The antibody Fv covered a surface of bacterial 8-oxo-dGTP diphosphatase formed mainly by a β-strand, a helix near the C-terminus and the loop that follows that helix. Charged side chains lay among aliphatic and aromatic ones across this patch.

Target sequence: MARSNKPHFHVTAGLLWQSGMVMITKRPEGSHLAGLWEFPGGKQEAGETLEECLEREIKEELGLEVRAEKLLLTVDHEYEDRFISLYFFLCAQLGGEPKPLECEEMRWVRPEDLTQYRFPPPDKKIIERLTMEYWSDGVVE

Starting Fv: VH: QVQLVQSGAEVKKPGASVKVSCKAFGYTFIRYLIHWVRQAPGQGLEWVGWINLNRGTTNYAQKFQGRVTMTRDTSISTAYMELSRLRSDDTAVYYCARTSLLLPGDQIWGQGTMVTVSS VL: DIQMTQSPSSVSASVGDRVTIACRASESVSRDLNWYQQRPGKAPQLLIYAASSLRSGVPSRFSGSGSGTDFTLTINSLQPEDFATYYCQQIYDMPFTFGGGTKLEIK

Here is the predicted structure of the unmutated complex.
Amino acid sequence: MARSNKPHFHVTAGLLWQSGMVMITKRPEGSHLAGLWEFPGGKQEAGETLEECLEREIKEELGLEVRAEKLLLTVDHEYEDRFISLYFFLCAQLGGEPKPLECEEMRWVRPEDLTQYRFPPPDKKIIERLTMEYWSDGVVE
Amino acid sequence: QVQLVQSGAEVKKPGASVKVSCKAFGYTFIRYLIHWVRQAPGQGLEWVGWINLNRGTTNYAQKFQGRVTMTRDTSISTAYMELSRLRSDDTAVYYCARTSLLLPGDQIWGQGTMVTVSS
Amino acid sequence: DIQMTQSPSSVSASVGDRVTIACRASESVSRDLNWYQQRPGKAPQLLIYAASSLRSGVPSRFSGSGSGTDFTLTINSLQPEDFATYYCQQIYDMPFTFGGGTKLEIK
């Protein structure tokens, strides 16, 4: 069977931790999937790595300086008009104070409470993992 | 030195139970998952289940549901797998493995425990 | 349960050869696929996670590729220590099933 000719986008998402809670952001009114929650990030642009994309998007969206550290999960998903590869990274916060610069709202949420929020389908797998596993800022050494 | 040390080999008769231990050294025990995997002689690997050492919650492969119990004792950094109503096809090496779905490259395996079930 | 099918079940090869091992899932596992090496009498050791990420300390002659249902482990320039059994495992949905294994033997 021939594959669809839909465009394929590469999208980054960051797991930002503070005091056992992870950051989620609400999509603004008028945007695609408005009213749903997501992890901060965005679409990769030409000429940048996935890590550079995530670091740029988080600064734009929240005003935070971060370092994309480890790729934890990749989810491939097909929408009606596009394919998405979504890359979830563990992020280290290097500096700054989060502000909702490009999202309607931002929240720090305990992993066990993530199921109270509506997320797009590709986010379901990371939420399952965050709720099943112990988290203490995402680092074990 | 980070390592998992398992209890010694066991020989059991059909219908009995076995409890295998897996003691952790050199790291913070409750911050990881322990998976149990078995391997029958000359055969492949089979996932038995996992335990979240912090919460004590478990998930078992359906094949073992009702016969397996995974527990832990955090005071001695030890995880346990108990398998009941043993049959000859439970003869296998049983491994424990420390894993993290969020740190997937950070795996440590125990040395394995041979369980032989014979009449 | 997601079934994992490995092929071939065994392969004979010489030092210096390139070897390819395939793993197919009965349904998409995205990129949640691990590869393991097991030497006789030893516990399995993780080689590759997330389909293509090498574990620290694994030689670069090992590589993994694929997503969805079709995955490949490749060993370039086979070395004497590579003669072992190799397993894939999906960690997408429980139970976290393994492939049947591929025994790599010296020719």

All structures were computed, and each outcome was a predicted shift in binding, with nothing measured. Binder residues carry HC (heavy chain) or LC (light chain), and residues without a prefix belong to the target. Numbering runs sequentially along each chain and follows no antibody scheme. Each variant was built on the best design so far, called the reference, and compared with it.

## Variant 1: LC position 30

With LC S30->Y, binding to the target was predicted to be poorer. In CDR-L1, the serine had hydrogen-bonded to the backbone of the target strand at T74 and D76. The tyrosine could not be placed reliably, so its contacts were unknown. A short hydroxyl side chain may suit this close approach to the strand better than a bulky ring does. The starting design remained the reference.

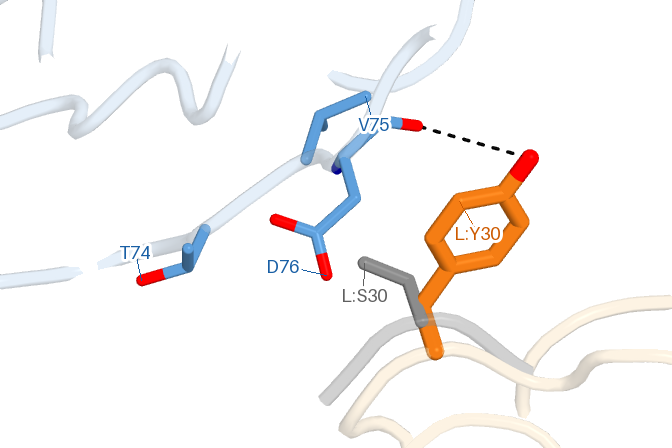
LC S30->Y beside target T74, V75 and D76, with the old side chain in gray, the new one in orange and target residues in blue. Here and below, any dashes link polar atoms that lie close in one sampled model; only those that persist from model to model count as bonds in the text.

## Variant 2: HC position 100

Relative to the reference, HC S100->R greatly strengthened the predicted association. The CDR-H3 serine had hydrogen-bonded to target E133, whereas the arginine only grazed E133 and V139. Elsewhere, HC L102 gained packing against I126, and LC S30 lost its hydrogen bond to the D76 backbone.

These contacts did not account for so large a gain. One possibility was that a long, positive side chain suited the target's acidic C-terminal loop. The change was carried forward.

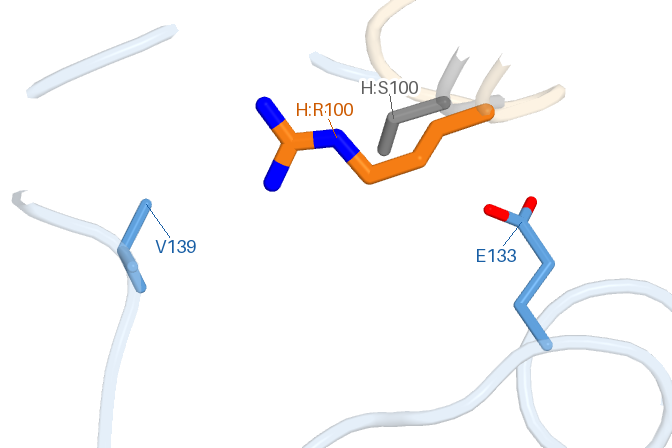
HC S100->R with target E133 and V139.

## Variant 3: LC position 92

LC Y92->F was modelled as probably a neutral change. The CDR-L3 tyrosine had packed against target K125 and made backbone hydrogen bonds to K125 and R129. Phenylalanine kept both interactions with K125, although the bond to R129 was absent. The tyrosine hydroxyl therefore seemed to add little to what the ring supplied. The reference kept LC Y92.

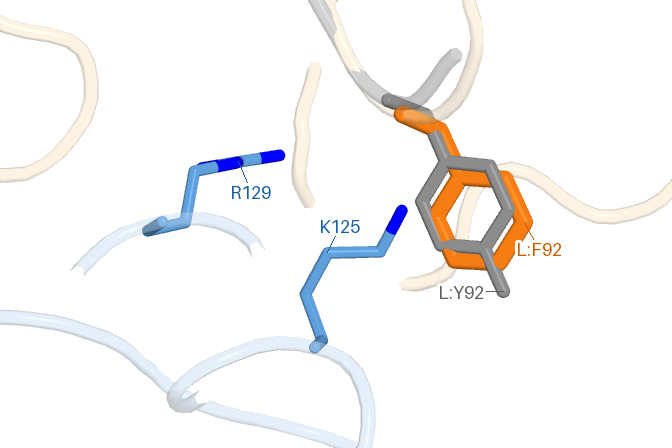
LC Y92->F with target K125 and R129.

## Variant 4: HC positions 105 and 106

The binder with HC G105->E + HC D106->H was a stronger predicted hit than the reference. Neither original CDR-H3 residue had made lasting contact with the target. The new glutamate formed a salt bridge with K70, and the histidine hydrogen-bonded to the backbone of E141, the last target residue. HC R100 also gained packing on W135 and HC L101 on M132, while HC L33 lost its contact with E133.

The pair plausibly moved a negative charge to where a lysine could complement it, and away from the acidic tail. Neither change was tested alone, so the credit could not be divided. Both entered the reference.

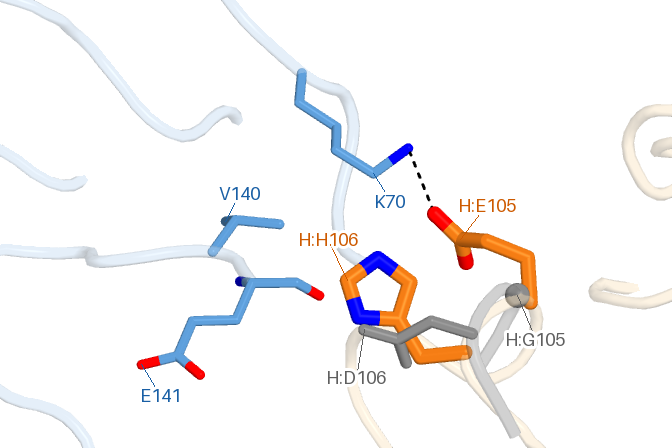
HC G105->E + HC D106->H with target K70, V140 and E141.

## Variant 5: HC position 50

For HC W50->A, the model expected binding to hold. The CDR-H2 tryptophan had rested against target M132, and alanine made no persistent contact. Packing of HC R31 on Y134 and of HC L101 on M132 also disappeared. That so large a ring could go without a clear penalty suggested that its contact with M132 contributed little. The change was not kept.

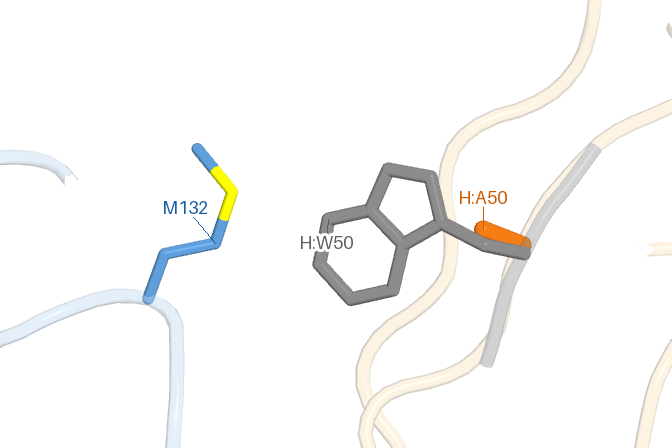
HC W50->A with target M132.

## Variant 6: LC position 92

Computed against the reference, LC Y92->W came out positive for binding. Tryptophan preserved the tyrosine's packing and backbone hydrogen bond with target K125. It added packing on V75 and a backbone hydrogen bond to R129, which the tyrosine had shown in an earlier model but not in this reference.

The larger indole thus reached both helix and strand. Since phenylalanine had only matched tyrosine, the extra ring surface was a likelier cause than removal of the hydroxyl. LC W92 was carried forward.

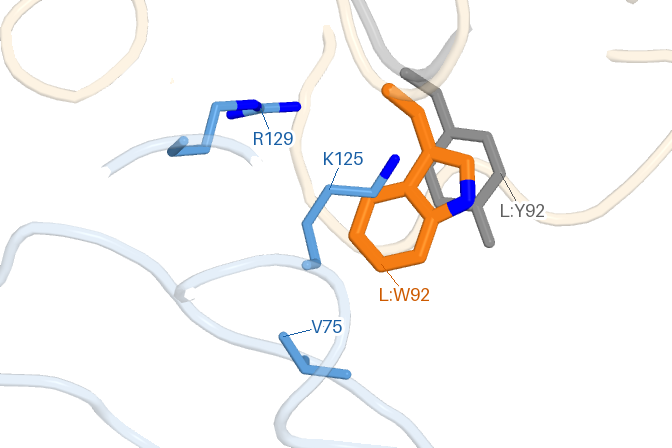
LC Y92->W with target V75, K125 and R129.

## Variant 7: HC position 33

With HC L33->I, binding was predicted to be comparable. In the current reference this CDR-H1 leucine again lay against target E133, and isoleucine did the same. Nearby, HC I30 lost its packing on Y134. The position appeared to accept either branching pattern of a medium-sized aliphatic side chain, and leucine stayed.

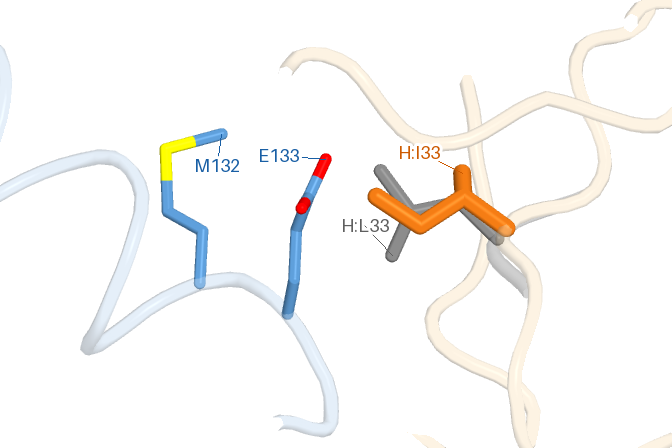
HC L33->I with target M132 and E133.

## Variant 8: LC position 31

Relative to the reference, LC R31->K did not appreciably alter the modelled association. The CDR-L1 arginine had packed on target T74 and formed a salt bridge with D76. Lysine kept only the packing, despite carrying the same charge. HC L102 gained a backbone hydrogen bond to E133, and HC I30 lost contact with Y134. The salt bridge seemed either dispensable or offset by these shifts. The reference was unchanged.

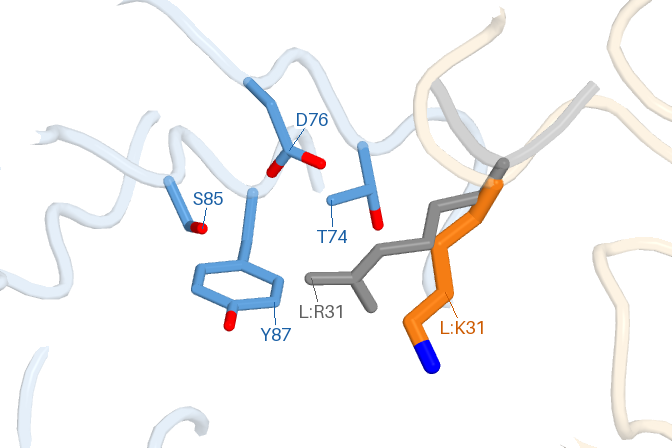
LC R31->K with target T74, D76, S85 and Y87.

## Variant 9: HC positions 28 and 31

HC T28->Y + HC R31->Y was, by prediction, probably neutral. In CDR-H1, HC T28 had only brushed target E141, and its replacement made similarly faint contact with V140 and E141. HC R31 had packed on Y134, V139 and E141 and formed salt bridges with D137 and E141. Tyrosine there packed on Y134 and V140.

Also lost were the packing of HC I30 on Y134 and of HC L103 on V140, and the hydrogen bond from HC R100 to the V139 backbone. The contacts did not explain why these losses cost so little, though aromatic packing may have compensated. Neither change was kept.

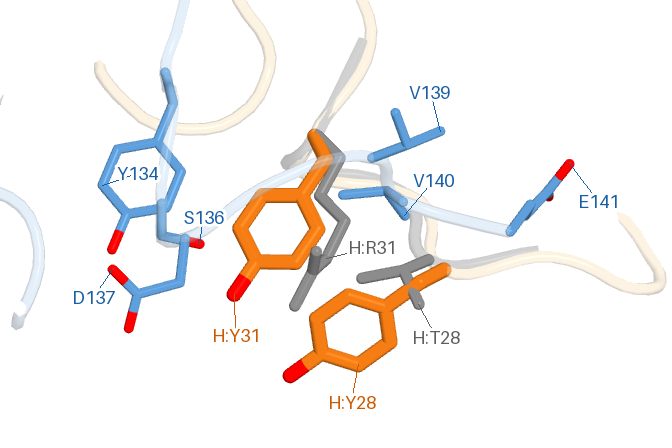
HC T28->Y + HC R31->Y with target Y134, D137, V139, V140 and E141.

## Variant 10: HC position 102

The binder with HC L102->T was a weaker predicted hit than the reference. This CDR-H3 leucine had nestled among target L72, L73, I126, R129 and W135, where strand, helix and loop meet. Threonine reached only L72 and W135. HC R100 also lost its packing on W135 and its hydrogen bond to the V139 backbone, and HC I30 came away from Y134.

A shorter, more polar side chain probably left this largely hydrophobic site underfilled and unsettled the neighbouring contacts. Leucine was retained.

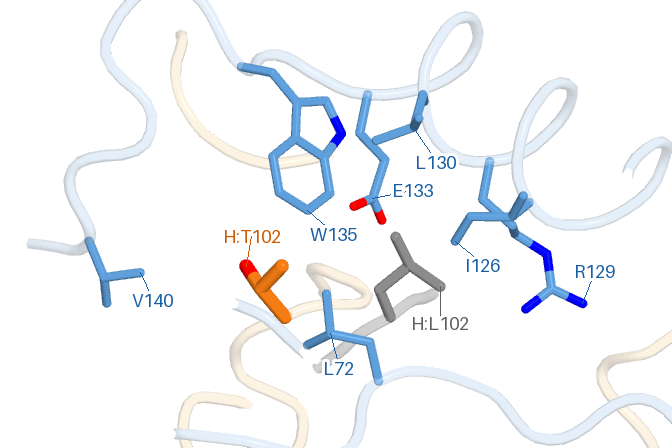
HC L102->T with target L72, I126, R129, W135 and their neighbours.

## Variant 11: HC positions 101 and 106

For HC L101->W + HC H106->N, binding was expected to stay level. The leucine had packed on target R129 and E133. Tryptophan packed on E128 and R129 and preserved the backbone hydrogen bond to E133. HC H106 made only glancing contact with E141 in this reference, whereas asparagine hydrogen-bonded to its backbone.

HC R55 gained packing on Y134, and HC L102 a backbone hydrogen bond to E133. In exchange, Y134 lost packing from HC I30 and HC R31, and its backbone lost a hydrogen bond from HC R100. Gains and losses may have cancelled, and the pair was not adopted.

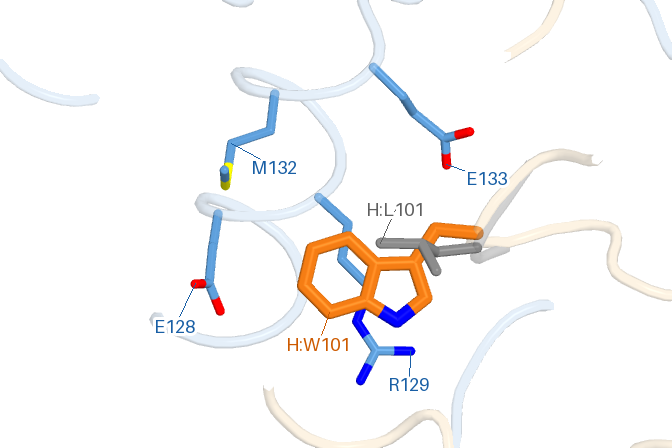
HC L101->W with target E128, R129, M132 and E133.

## Variant 12: LC position 32

Computed against the reference, LC D32->Y was negative for binding. The CDR-L1 aspartate had formed a salt bridge with target R129. Tyrosine instead packed on L73 and hydrogen-bonded to the T74 backbone. LC S30 lost its bond to the D76 backbone, and LC W92 its packing on V75. The new strand contacts apparently could not repay the loss of the charge pair and the disturbance nearby. Aspartate stayed.

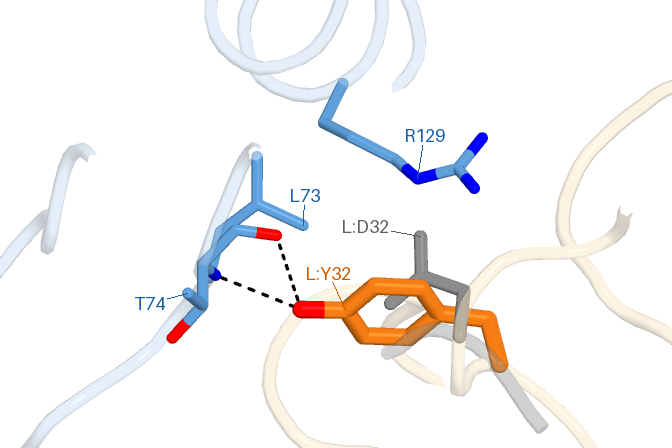
LC D32->Y with target L73, T74 and R129.

## Variant 13: LC position 31

With LC R31->Y, binding was expected to be much the same. Tyrosine kept the arginine's packing on target T74 and replaced the D76 salt bridge with packing on that residue. Together with the lysine variant, this suggested that the position did not depend on the salt bridge. All three side chains lay against T74. The reference kept arginine.

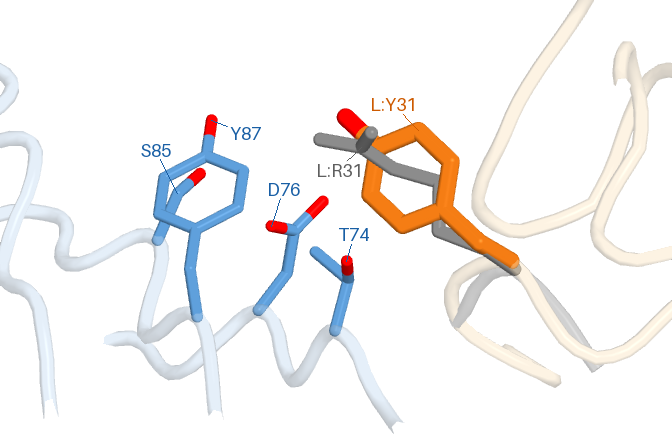
LC R31->Y with target T74, D76, S85 and Y87.

## Variant 14: HC position 54

Relative to the reference, HC N54->Y left the predicted association about where it was. Both side chains at this CDR-H2 position lay against target Y134. The larger ring found no additional partner, which may be why it brought no advantage. The change was not kept.

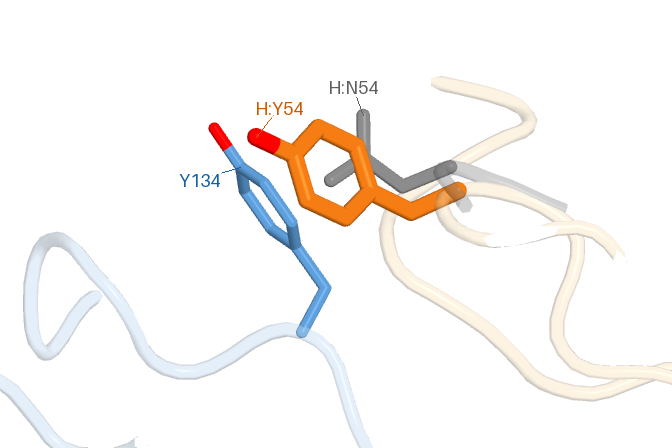
HC N54->Y with target Y134.

## The final design and what the predictions favored

The best design was variant 6, which carried HC S100->R + HC G105->E + HC D106->H + LC Y92->W. It was predicted to bind far better than the start, and its interface was modelled with confidence.

Final Fv: VH: QVQLVQSGAEVKKPGASVKVSCKAFGYTFIRYLIHWVRQAPGQGLEWVGWINLNRGTTNYAQKFQGRVTMTRDTSISTAYMELSRLRSDDTAVYYCARTRLLLPEHQIWGQGTMVTVSS VL: DIQMTQSPSSVSASVGDRVTIACRASESVSRDLNWYQQRPGKAPQLLIYAASSLRSGVPSRFSGSGSGTDFTLTINSLQPEDFATYYCQQIWDMPFTFGGGTKLEIK

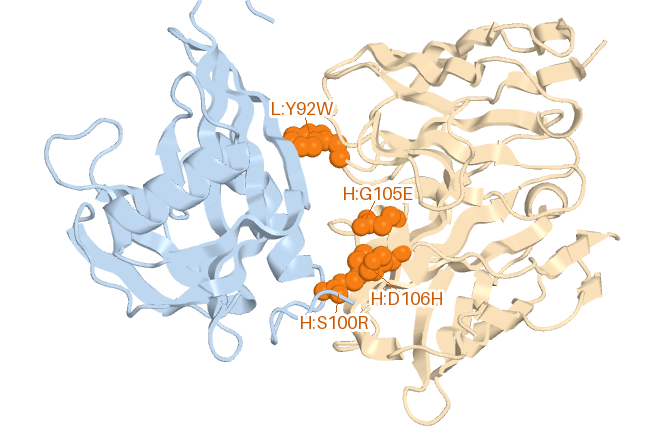
The whole final complex, with the target in pale blue, the binder in pale orange and the side chains that differ from the start as orange spheres.

The predictions favored a CDR-H3 with a hydrophobic centre and charged flanks. Leucine at HC 102 filled the site around target L72, I126 and W135, with HC L103 packing alongside. Arginine at HC 100 gave the largest gain, and in the final model it lay on W135 and hydrogen-bonded to the backbone of Y134 and V139. Glutamate at HC 105 and histidine at HC 106 were favored as a pair, although only the glutamate's salt bridge to K70 persisted as a firm contact.

On the light chain, the models favored a small hydrogen-bonding residue at LC 30, an acid at LC 32 facing R129, and a large aromatic at LC 92 spanning V75 and K125. LC 31 and the tested positions in CDR-H1 and CDR-H2 tolerated changes without benefiting from them. The predictions argued against shortening HC L102 to a polar residue, and against placing a bulky ring at LC 30 or LC 32.